Designing a minibinder for a winged helix-turn-helix regulator

The target is a winged helix-turn-helix transcriptional regulator from Actinomycetota.

Target sequence: MYASRMVPSAVSARDRGPAAPSADVRTAKRGEKAADPGEDRGEVTYDNLTAMLRLVGLYRRRFADLVAQQSWAVESGVKPPTYGVLNVVGQRGSISQRELCDILGVHPSDMVEIMDIVEREGWVERKRDPDDRRRYQLTLTAAGRRTRARYDALAAEAEAQVLEPLSESERRTLLDLVAKVVSAQA

Starting binder: QPYSFFDIAFRFAKLLKKLIEELFRRIRRRRRRGGHRSEKELERFARLYRLFLEVDGSFFSYSYYYYLHQ

Computed backbone of the complex, before any changes:
Amino acid sequence: MYASRMVPSAVSARDRGPAAPSADVRTAKRGEKAADPGEDRGEVTYDNLTAMLRLVGLYRRRFADLVAQQSWAVESGVKPPTYGVLNVVGQRGSISQRELCDILGVHPSDMVEIMDIVEREGWVERKRDPDDRRRYQLTLTAAGRRTRARYDALAAEAEAQVLEPLSESERRTLLDLVAKVVSAQA
Amino acid sequence: QPYSFFDIAFRFAKLLKKLIEELFRRIRRRRRRGGHRSEKELERFARLYRLFLEVDGSFFSYSYYYYLHQ
């Protein structure tokens, strides 16, 4: 069982909509609660994670919508991880399938499905590792590089739409701060 | 090499995944020790996890598990 399924039985989840406690009573009293980090740490953690996930989700939803409008994507039967695969393979030039799974956080069984698509479409070449028939070195073909460029354009459009409410300065600051945080994660 | 917006969003989602897994482990540990929080905490976690599965299906793996909850 993998991380994406770590809570299947502990969660009898029906999403009943956001809990909208009218206002945190302590917040209504002005900032005293914000200065006391120990009392509501769990609830603040949920709110912060929810906000961050919503931002990422807005981008991914817009990107997915744009991809779904592309005939080449619909006809190929691409799946959500496909762009990540093309992007990482292209950035690295050559990469094993195992390392690709690790980077993308894609379950190995799901990666098999994605690899079948990208090979069938002629976007990725794989060579079987002579020491282990389940290992591959992966590279983009010319068609794969062209397809990656199509994806890149859609990703840029999604970014522009999601970040439209921000000024140019605010966009730069946001992306720099997030990049700083994620780059520090070895 | 500077990261594209896609790369930043992807890496951030990966960090969020780790944080959510840690939160789940903490909740599970408390239940095993006989500590139990209200049903409201479980509901909040369930909503967070459902949102995470939506994002995860866009980046990492499919949320076929999400469809099986019907």
């Amino acid at each position: 069982m993998y991380a994406s399924r770590m809570v299947p039985s502990a969660v009898s989840a029906r999403d009943r909509g956001p809990a909208a406690p009218s206002a945190d009573v302590r917040t209504a009293k002005r900032g005293e609660k914000a200065a006391d980090p120990g009392e509501d740490r769990g609830e603040v953690t949920y709110d912060n994670l929810t906000a961050m996930l919503r931002l990422v989700g807005l981008y991914r939803r817009r990107f997915a919508d744009l991809v779904a409008q592309q005939s080449w994507a619909v006809e190929s039967g691409v799946k959500p991880p496909t762009y990540g695969v093309l992007n990482v393979v292209g950035q690295r030039g050559s990469i094993s399938q195992r390392e690709l799974c690790d980077i993308l956080g894609v379950h190995p069984s799901d990666m098999v499905e994605i690899m079948d698509i990208v090979e069938r479409e002629g976007w990725v070449e794989r060579k079987r590792d002579p020491d282990d028939r389940r290992r591959y070195q992966l590279t983009l073909t010319a068609a794969g590089r062209r397809t990656r460029a199509r994806y890149d354009a859609l990703a840029a459009e999604a970014e522009a739409q999601v970040l439209e409410p921000l000024s140019e300065s605010e966009r730069r600051t946001l992306l720099d701060l997030v990049a700083k945080v994620v780059s520090a994660q070895a | 090499q500077p990261y594209s917006f896609f790369d930043i969003a992807f890496r951030f989602a990966k960090l969020l995944k780790k944080l959510i897994e840690e939160l789940f482990r903490r909740i599970r540990r408390r239940r095993r020790r006989g500590g139990h929080r209200s049903e409201k905490e479980l509901e909040r976690f369930a909503r967070l996890y459902r949102l995470f599965l939506e994002v995860d299906g866009s980046f990492f793996s499919y949320s076929y598990y999400y469809y099986l909850h019907q």

All structures and outcomes here come from computation rather than measurement.

The first mutant makes the changes R44W and A46D in helix 2 of the starting binder, our initial reference. R44 forms a salt bridge with target E43 and leans on Y46, while A46 has no lasting contact. What's the verdict? Unfavourable, with weaker predicted binding. The mutant cannot be placed reliably on the target. Losing the salt bridge may matter, but the two changes cannot be judged separately.

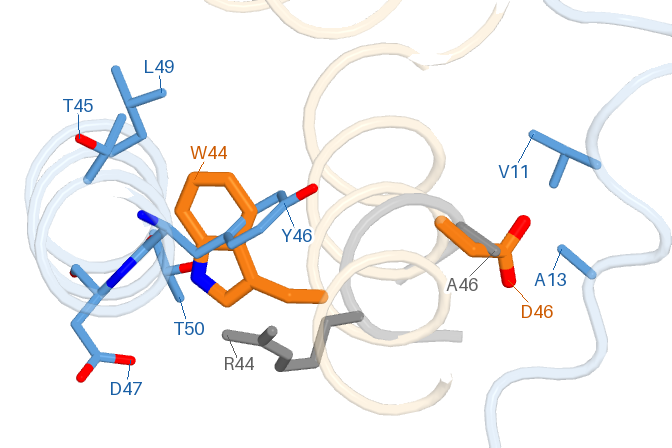
R44W and A46D, overlaid on the earlier pose, with old side chains gray, new ones orange and target residues, including Y46, D47 and T50, blue. Here and below, any dashes link polar atoms that lie close in one sampled model; the discussion ignores those that don't recur across predictions.

Binder loop residue Y3 grazes target S183, and K17 in helix 1 just reaches target G105. Do Y3F and K17R together improve or spoil binding? They are predicted to do neither. In a shifted pose, F3 brushes target A179 and S183, while R17 finds no regular partner. These conservative changes probably sit too near the rim to matter.

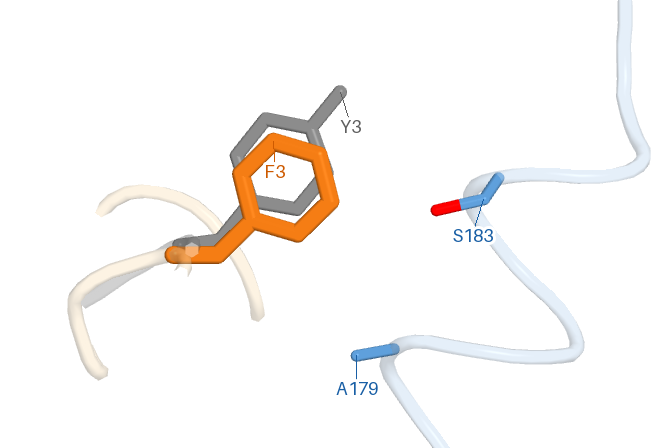
Y3F beside target A179 and S183.

Imagine a binder differing from the reference only by F24V in helix 1 and R50M in helix 2, where neither original residue consistently touches the target. How would its affinity compare? Predicted affinity is lower, and no dependable pose emerges. Direct contacts do not explain this, though the binder's own fold might be affected.

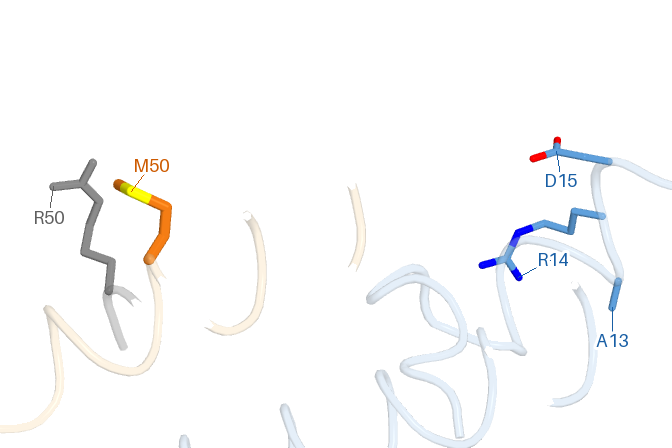
R50M with target A13, R14 and D15.

R47, in binder helix 2, also lacks a lasting target contact. Is the charge reversal R47E better, worse or a tie? A predicted tie. E47 forms a salt bridge with target R54, and the shifted pose pairs binder R44 and E54 with target D47 and R61, respectively. However, binder F6 leaves target N87 and binder F52 leaves target L53. The new charge pairs may merely offset the lost packing.

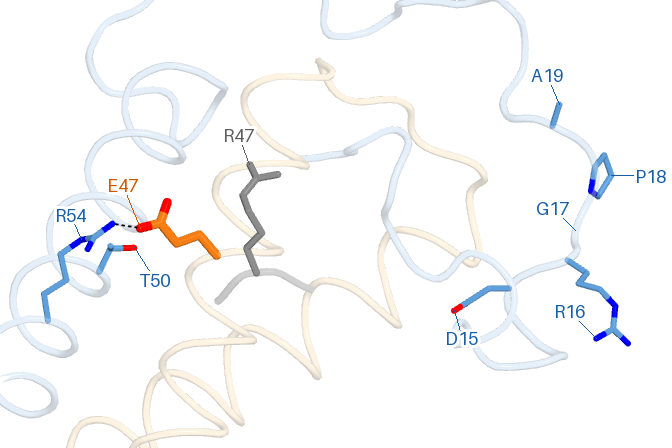
R47E with target R16, T50 and R54.

R47K keeps the positive charge at that same unengaged position. How should it rank against the reference? Level with it in predicted binding. K47 has no settled partner either, which likely explains the tie. Elsewhere, binder Y3 gains a hydrogen bond to target S183, while binder Y62 loses target D110.

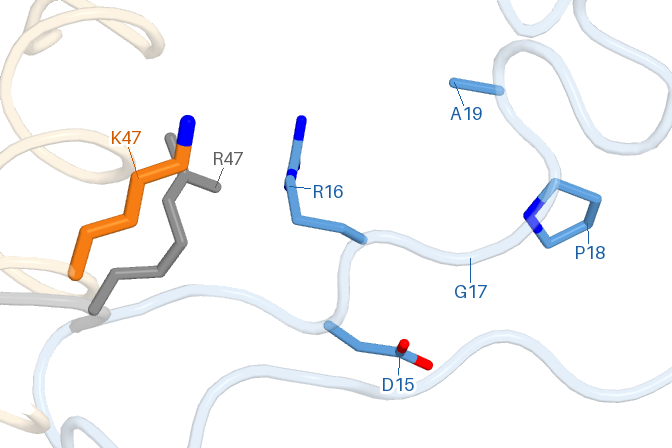
R47K with target residues D15 through A19.

In binder helix 1, L19 rests against target L49 and L23 against target Y46. Is L19I with L23E favourable or unfavourable? Favourable in the prediction, so this mutant becomes the reference. The pose adjusts, I19 retains the L49 contact, and E23 both lies against Y46 and hydrogen-bonds to it. Glutamate plausibly suits a tyrosine, offering carbons to the ring and an acceptor to the hydroxyl, although either change could supply the gain.

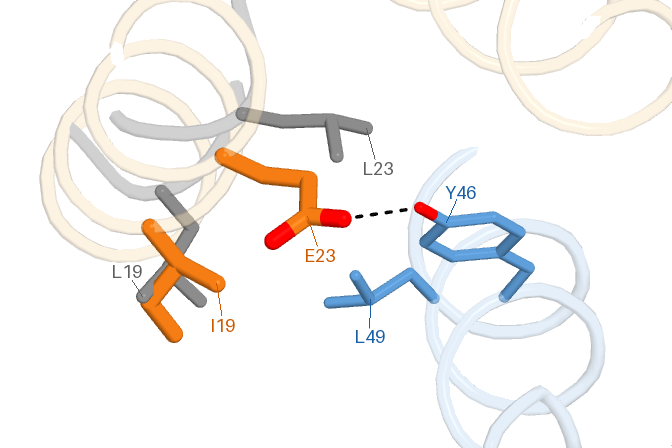
L19I and L23E beside target L49 and Y46.

Binder L16, in helix 1, nestles against target M52 and L53. What's the verdict on L16R? Strongly unfavourable, with much weaker predicted binding. No reliable pose is found. The likely cause is that these nonpolar neighbours cannot compensate a charged arginine for leaving water.

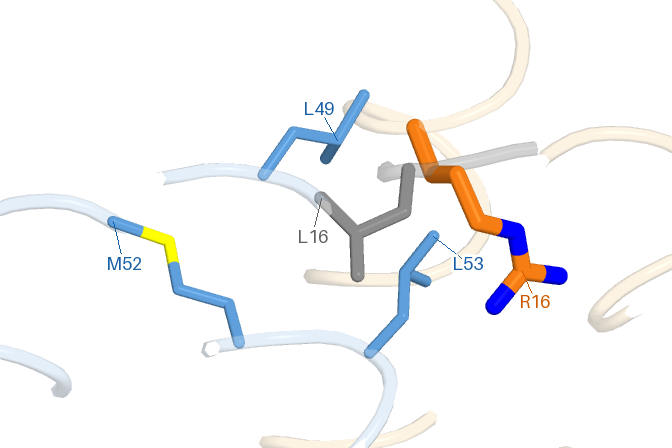
L16R with target L49, M52 and L53.

On the same helix, R11 lies against target V182. Does R11F tend to improve or spoil binding? It is predicted to spoil it. F11 still meets V182, but the pose moves and binder F12 loses its own contact with that valine. The rigid ring may displace its neighbour, so a more hydrophobic side chain need not help even beside a hydrophobic partner.

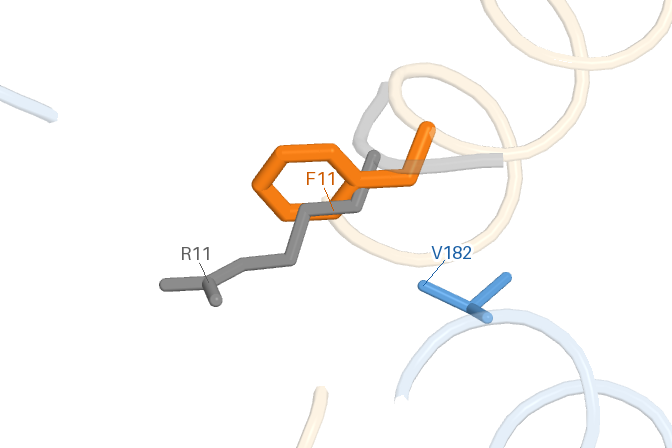
R11F beside target V182.

L51 in binder helix 2 touches target T50 and L53. If L51I is the only change, how does affinity compare with the reference? Predicted affinity is roughly unchanged. I51 keeps target L53 and trades T50 for R54 as the pose shifts. This patch seems to accept either aliphatic shape.

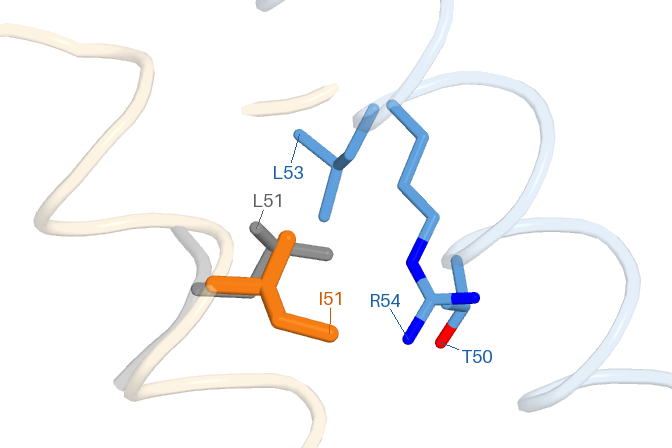
L51I with target T50, L53 and R54, the old binder overlaid on the new pose.

Also in helix 2, F45 contacts target Y46, and F59 contacts target V56 and R60. Would you call F45P with F59V better, worse or a tie? Far worse, by prediction. The model settles on no convincing pose. Proline lacks the backbone hydrogen that a helix uses for bonding, making it a plausible culprit, but the shorter reach of valine could also contribute.

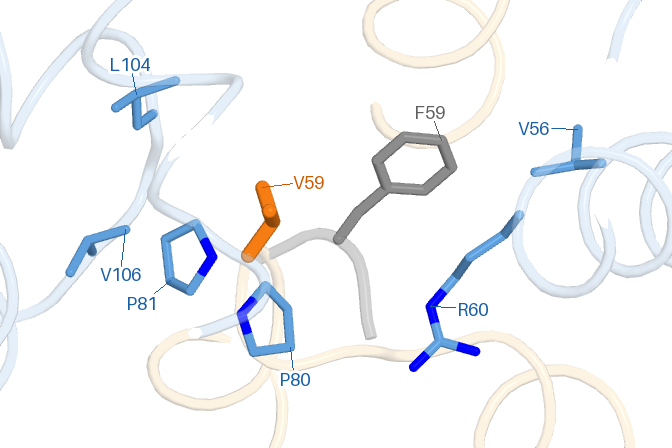
F59V with target V56, R60, P80 and P81.

F10 in binder helix 1 sits against target L104. Where does F10R rank against the reference? Above it in predicted binding, and it becomes the new reference. R10 keeps the L104 contact and adds a hydrogen bond to the backbone of target I103. In the adjusted pose, binder K14 bonds to the backbone of target D102, though binder D7 loses its bond to target N87. Arginine probably fits because a target helix ends here, leaving carbonyl oxygens available to a positively charged donor.

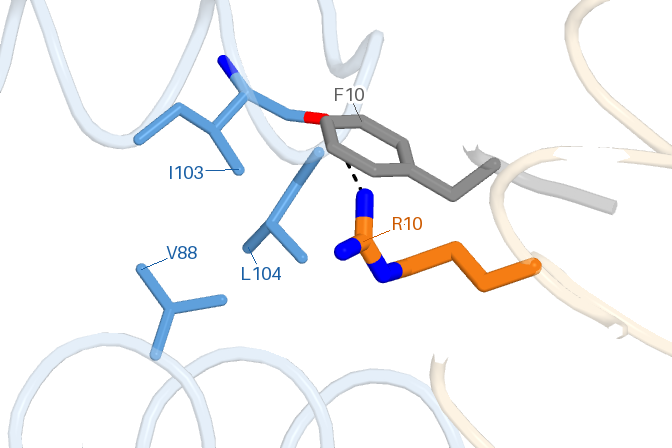
F10R with target V88, I103 and L104.

Early in helix 1, F5 touches target Y59, E159 and L175, while F6 touches target Y59, Y83, G84 and N87. Is F5I with F6M favourable or unfavourable? Unfavourable for predicted binding. I5 retains only E159, and M6 meets target Y59, Y83 and A155. The reduced packing at position 5 is a reasonable suspect, although neither change is tested alone.

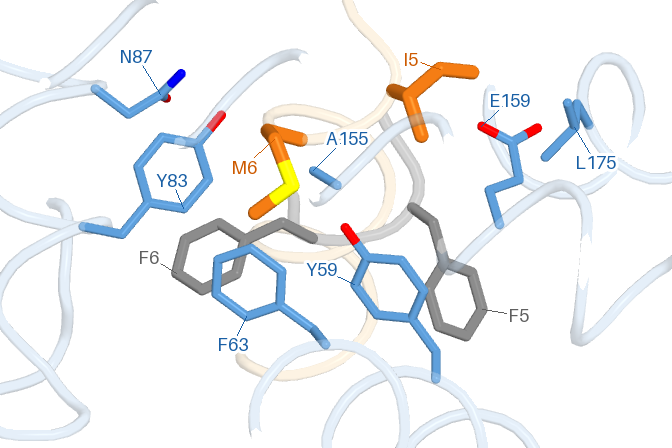
F5I and F6M with target Y59, Y83, A155, E159 and L175.

Binder E23 hydrogen-bonds to target Y46. Binder V55, in helix 2, touches target L53, V56 and G57 and makes a backbone hydrogen bond with R60. What's the verdict on E23R with V55T? Very unfavourable, with far weaker binding expected. There is no trustworthy pose to inspect. Arginine cannot accept a hydrogen bond as glutamate does, and threonine brings a hydroxyl to a nonpolar patch, so either could be costly.

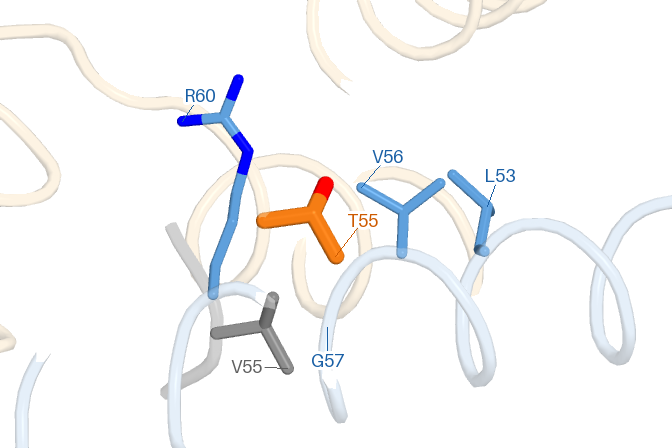
V55T with target L53, V56, G57 and R60.

Another mutant replaces that same partner of target Y46 through E23N, and adds S58G at a helix 2 serine that only skims target R60. Does the pair improve or spoil binding? It is predicted to spoil it badly, leaving the pose uncertain. Asparagine may be too short to reach Y46, and glycine may loosen the helix, but their effects cannot be separated.

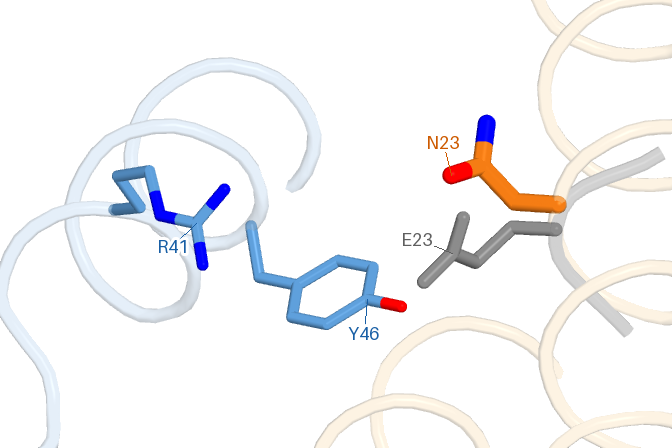
E23N with target R41 and Y46.

In helix 1, F6 contacts target Y59, Y83, G84 and N87, and F12 contacts target M52, V56, V178 and V182. Imagine making both F6D and F12L. How would affinity compare? Predicted affinity is higher, and this mutant takes over as the reference. D6 stays against Y59 and Y83 and hydrogen-bonds to Y59, while L12 keeps M52, V56 and V178. As the binder resettles, its F5 gains target L163, its I8 gains target L175, and its D7 bonds to target N87 again. The tyrosine bond or a closer fit of the smaller side chains may account for the joint gain.

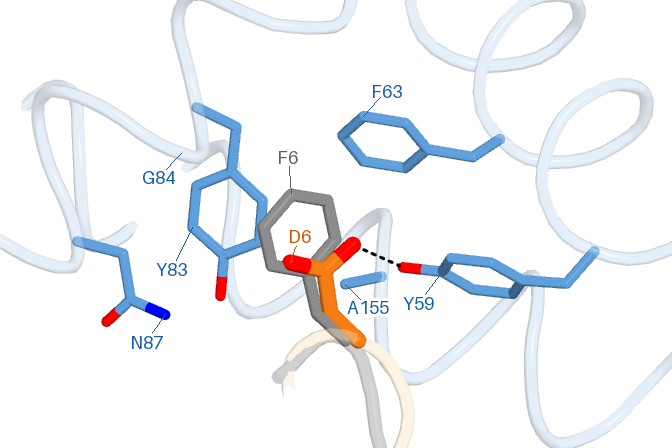
F6D with target Y59, Y83, G84 and N87.

Binder L16 still lies against target M52 and L53. Is L16I better, worse or a tie? Worse, according to the prediction. I16 keeps both partners and adds target L49, but the pose shifts, and binder I20, F60 and Y65 lose target L53, P81 and A64, respectively. Branching nearer the backbone may disturb the fit, suggesting that shape matters here as well as hydrophobicity.

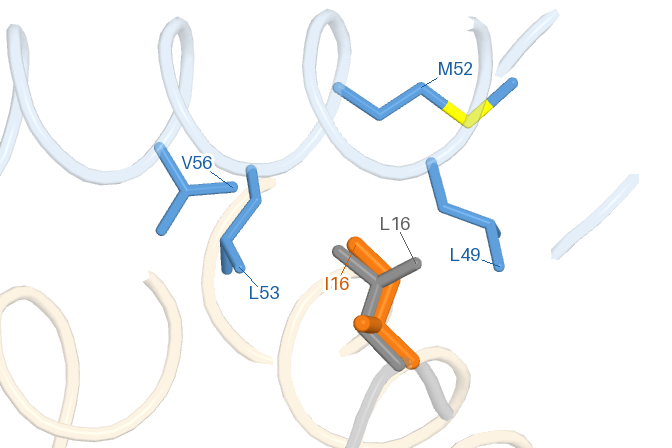
L16I with target L49, M52, L53 and V56.

Binder D7, in helix 1, hydrogen-bonds to target N87 and Q91, and binder F59 now rests on target R60, P80 and P81. How should D7E with F59R rank? Level with the reference in predicted binding. Neither new residue holds a lasting contact, but binder R44 gains target Y46, and binder L48 and V55 gain target L53. That repacking may make up for the losses.

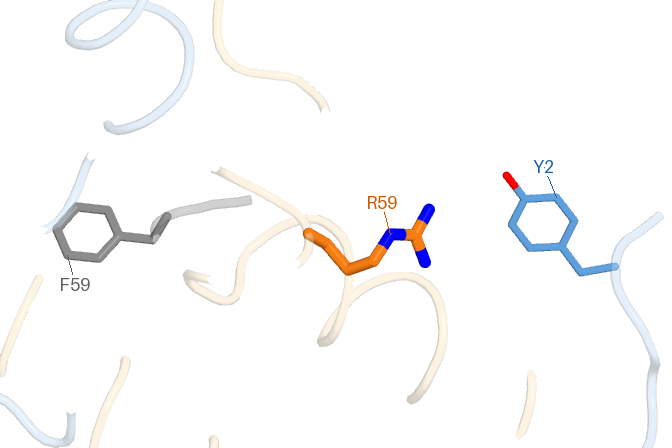
F59R with target Y2, the old binder overlaid on the new pose.

Now F59R, again removing the ring from target R60, P80 and P81, comes with E39K, at a binder helix 2 position with no regular target partner. Is this favourable or unfavourable? Neither, as the prediction is neutral. K39 remains unengaged and R59 only brushes target D110, while binder V55 gains target L53, V56 and R60. Both F59R mutants suggest that other contacts can stand in for the ring.

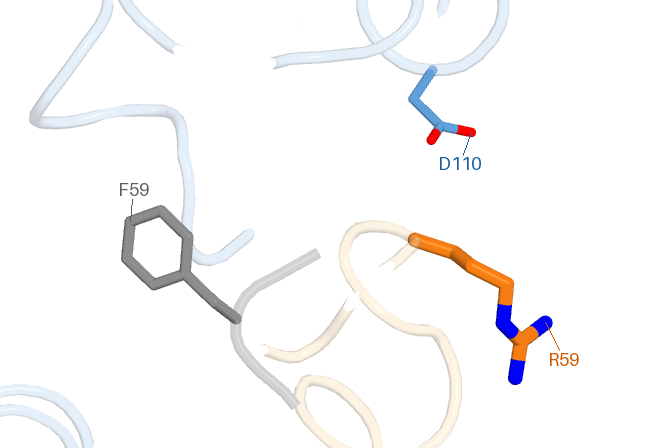
F59R with target D110, the old binder overlaid on the new pose.

The best design overall carries F6D, F10R, F12L, L19I and L23E. It has a confidently modelled interface and is predicted to bind far better than the starting binder.

Final sequence: QPYSFDDIARRLAKLLKKIIEEEFRRIRRRRRRGGHRSEKELERFARLYRLFLEVDGSFFSYSYYYYLHQ

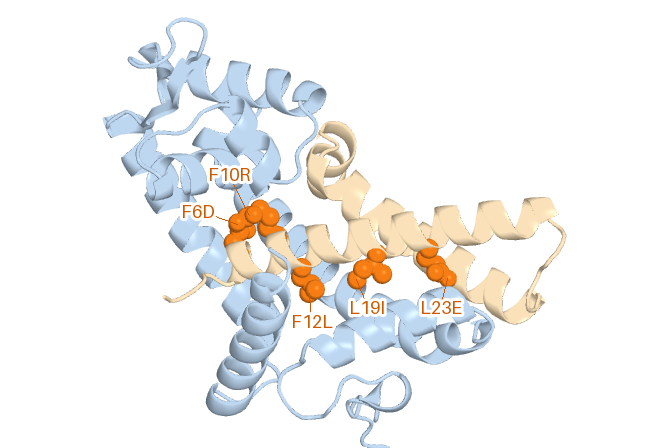
The final complex, with the target pale blue, the binder pale orange and side chains that differ from the start as orange spheres.

The predictions favour a binder with a closely fitted hydrophobic face. In helix 1, F5, I8 and L12 cover the target surface around V56, Y59, L175 and V178, while L16, I19 and I20 cover target L49, M52 and L53. Helix 2 adds F45, L48, L51 and F52 around target Y46 and L53. At binder position 16, leucine is preferred to isoleucine and greatly preferred to arginine.

Around that face, the predictions favour polar side chains that both pack and hydrogen-bond. The clearest case is binder R10 at the backbone of target I103. Binder D6 and E23 play similar roles at target Y59 and Y46, though each arrives with a second change. Binder positions 47, 51 and 59 tolerate some variation, and extra salt bridges alone promise no gain. The predictions argue against phenylalanine at position 11 and, less certainly because the changes are paired, against shrinking F5, replacing E23, or putting proline or glycine into helix 2.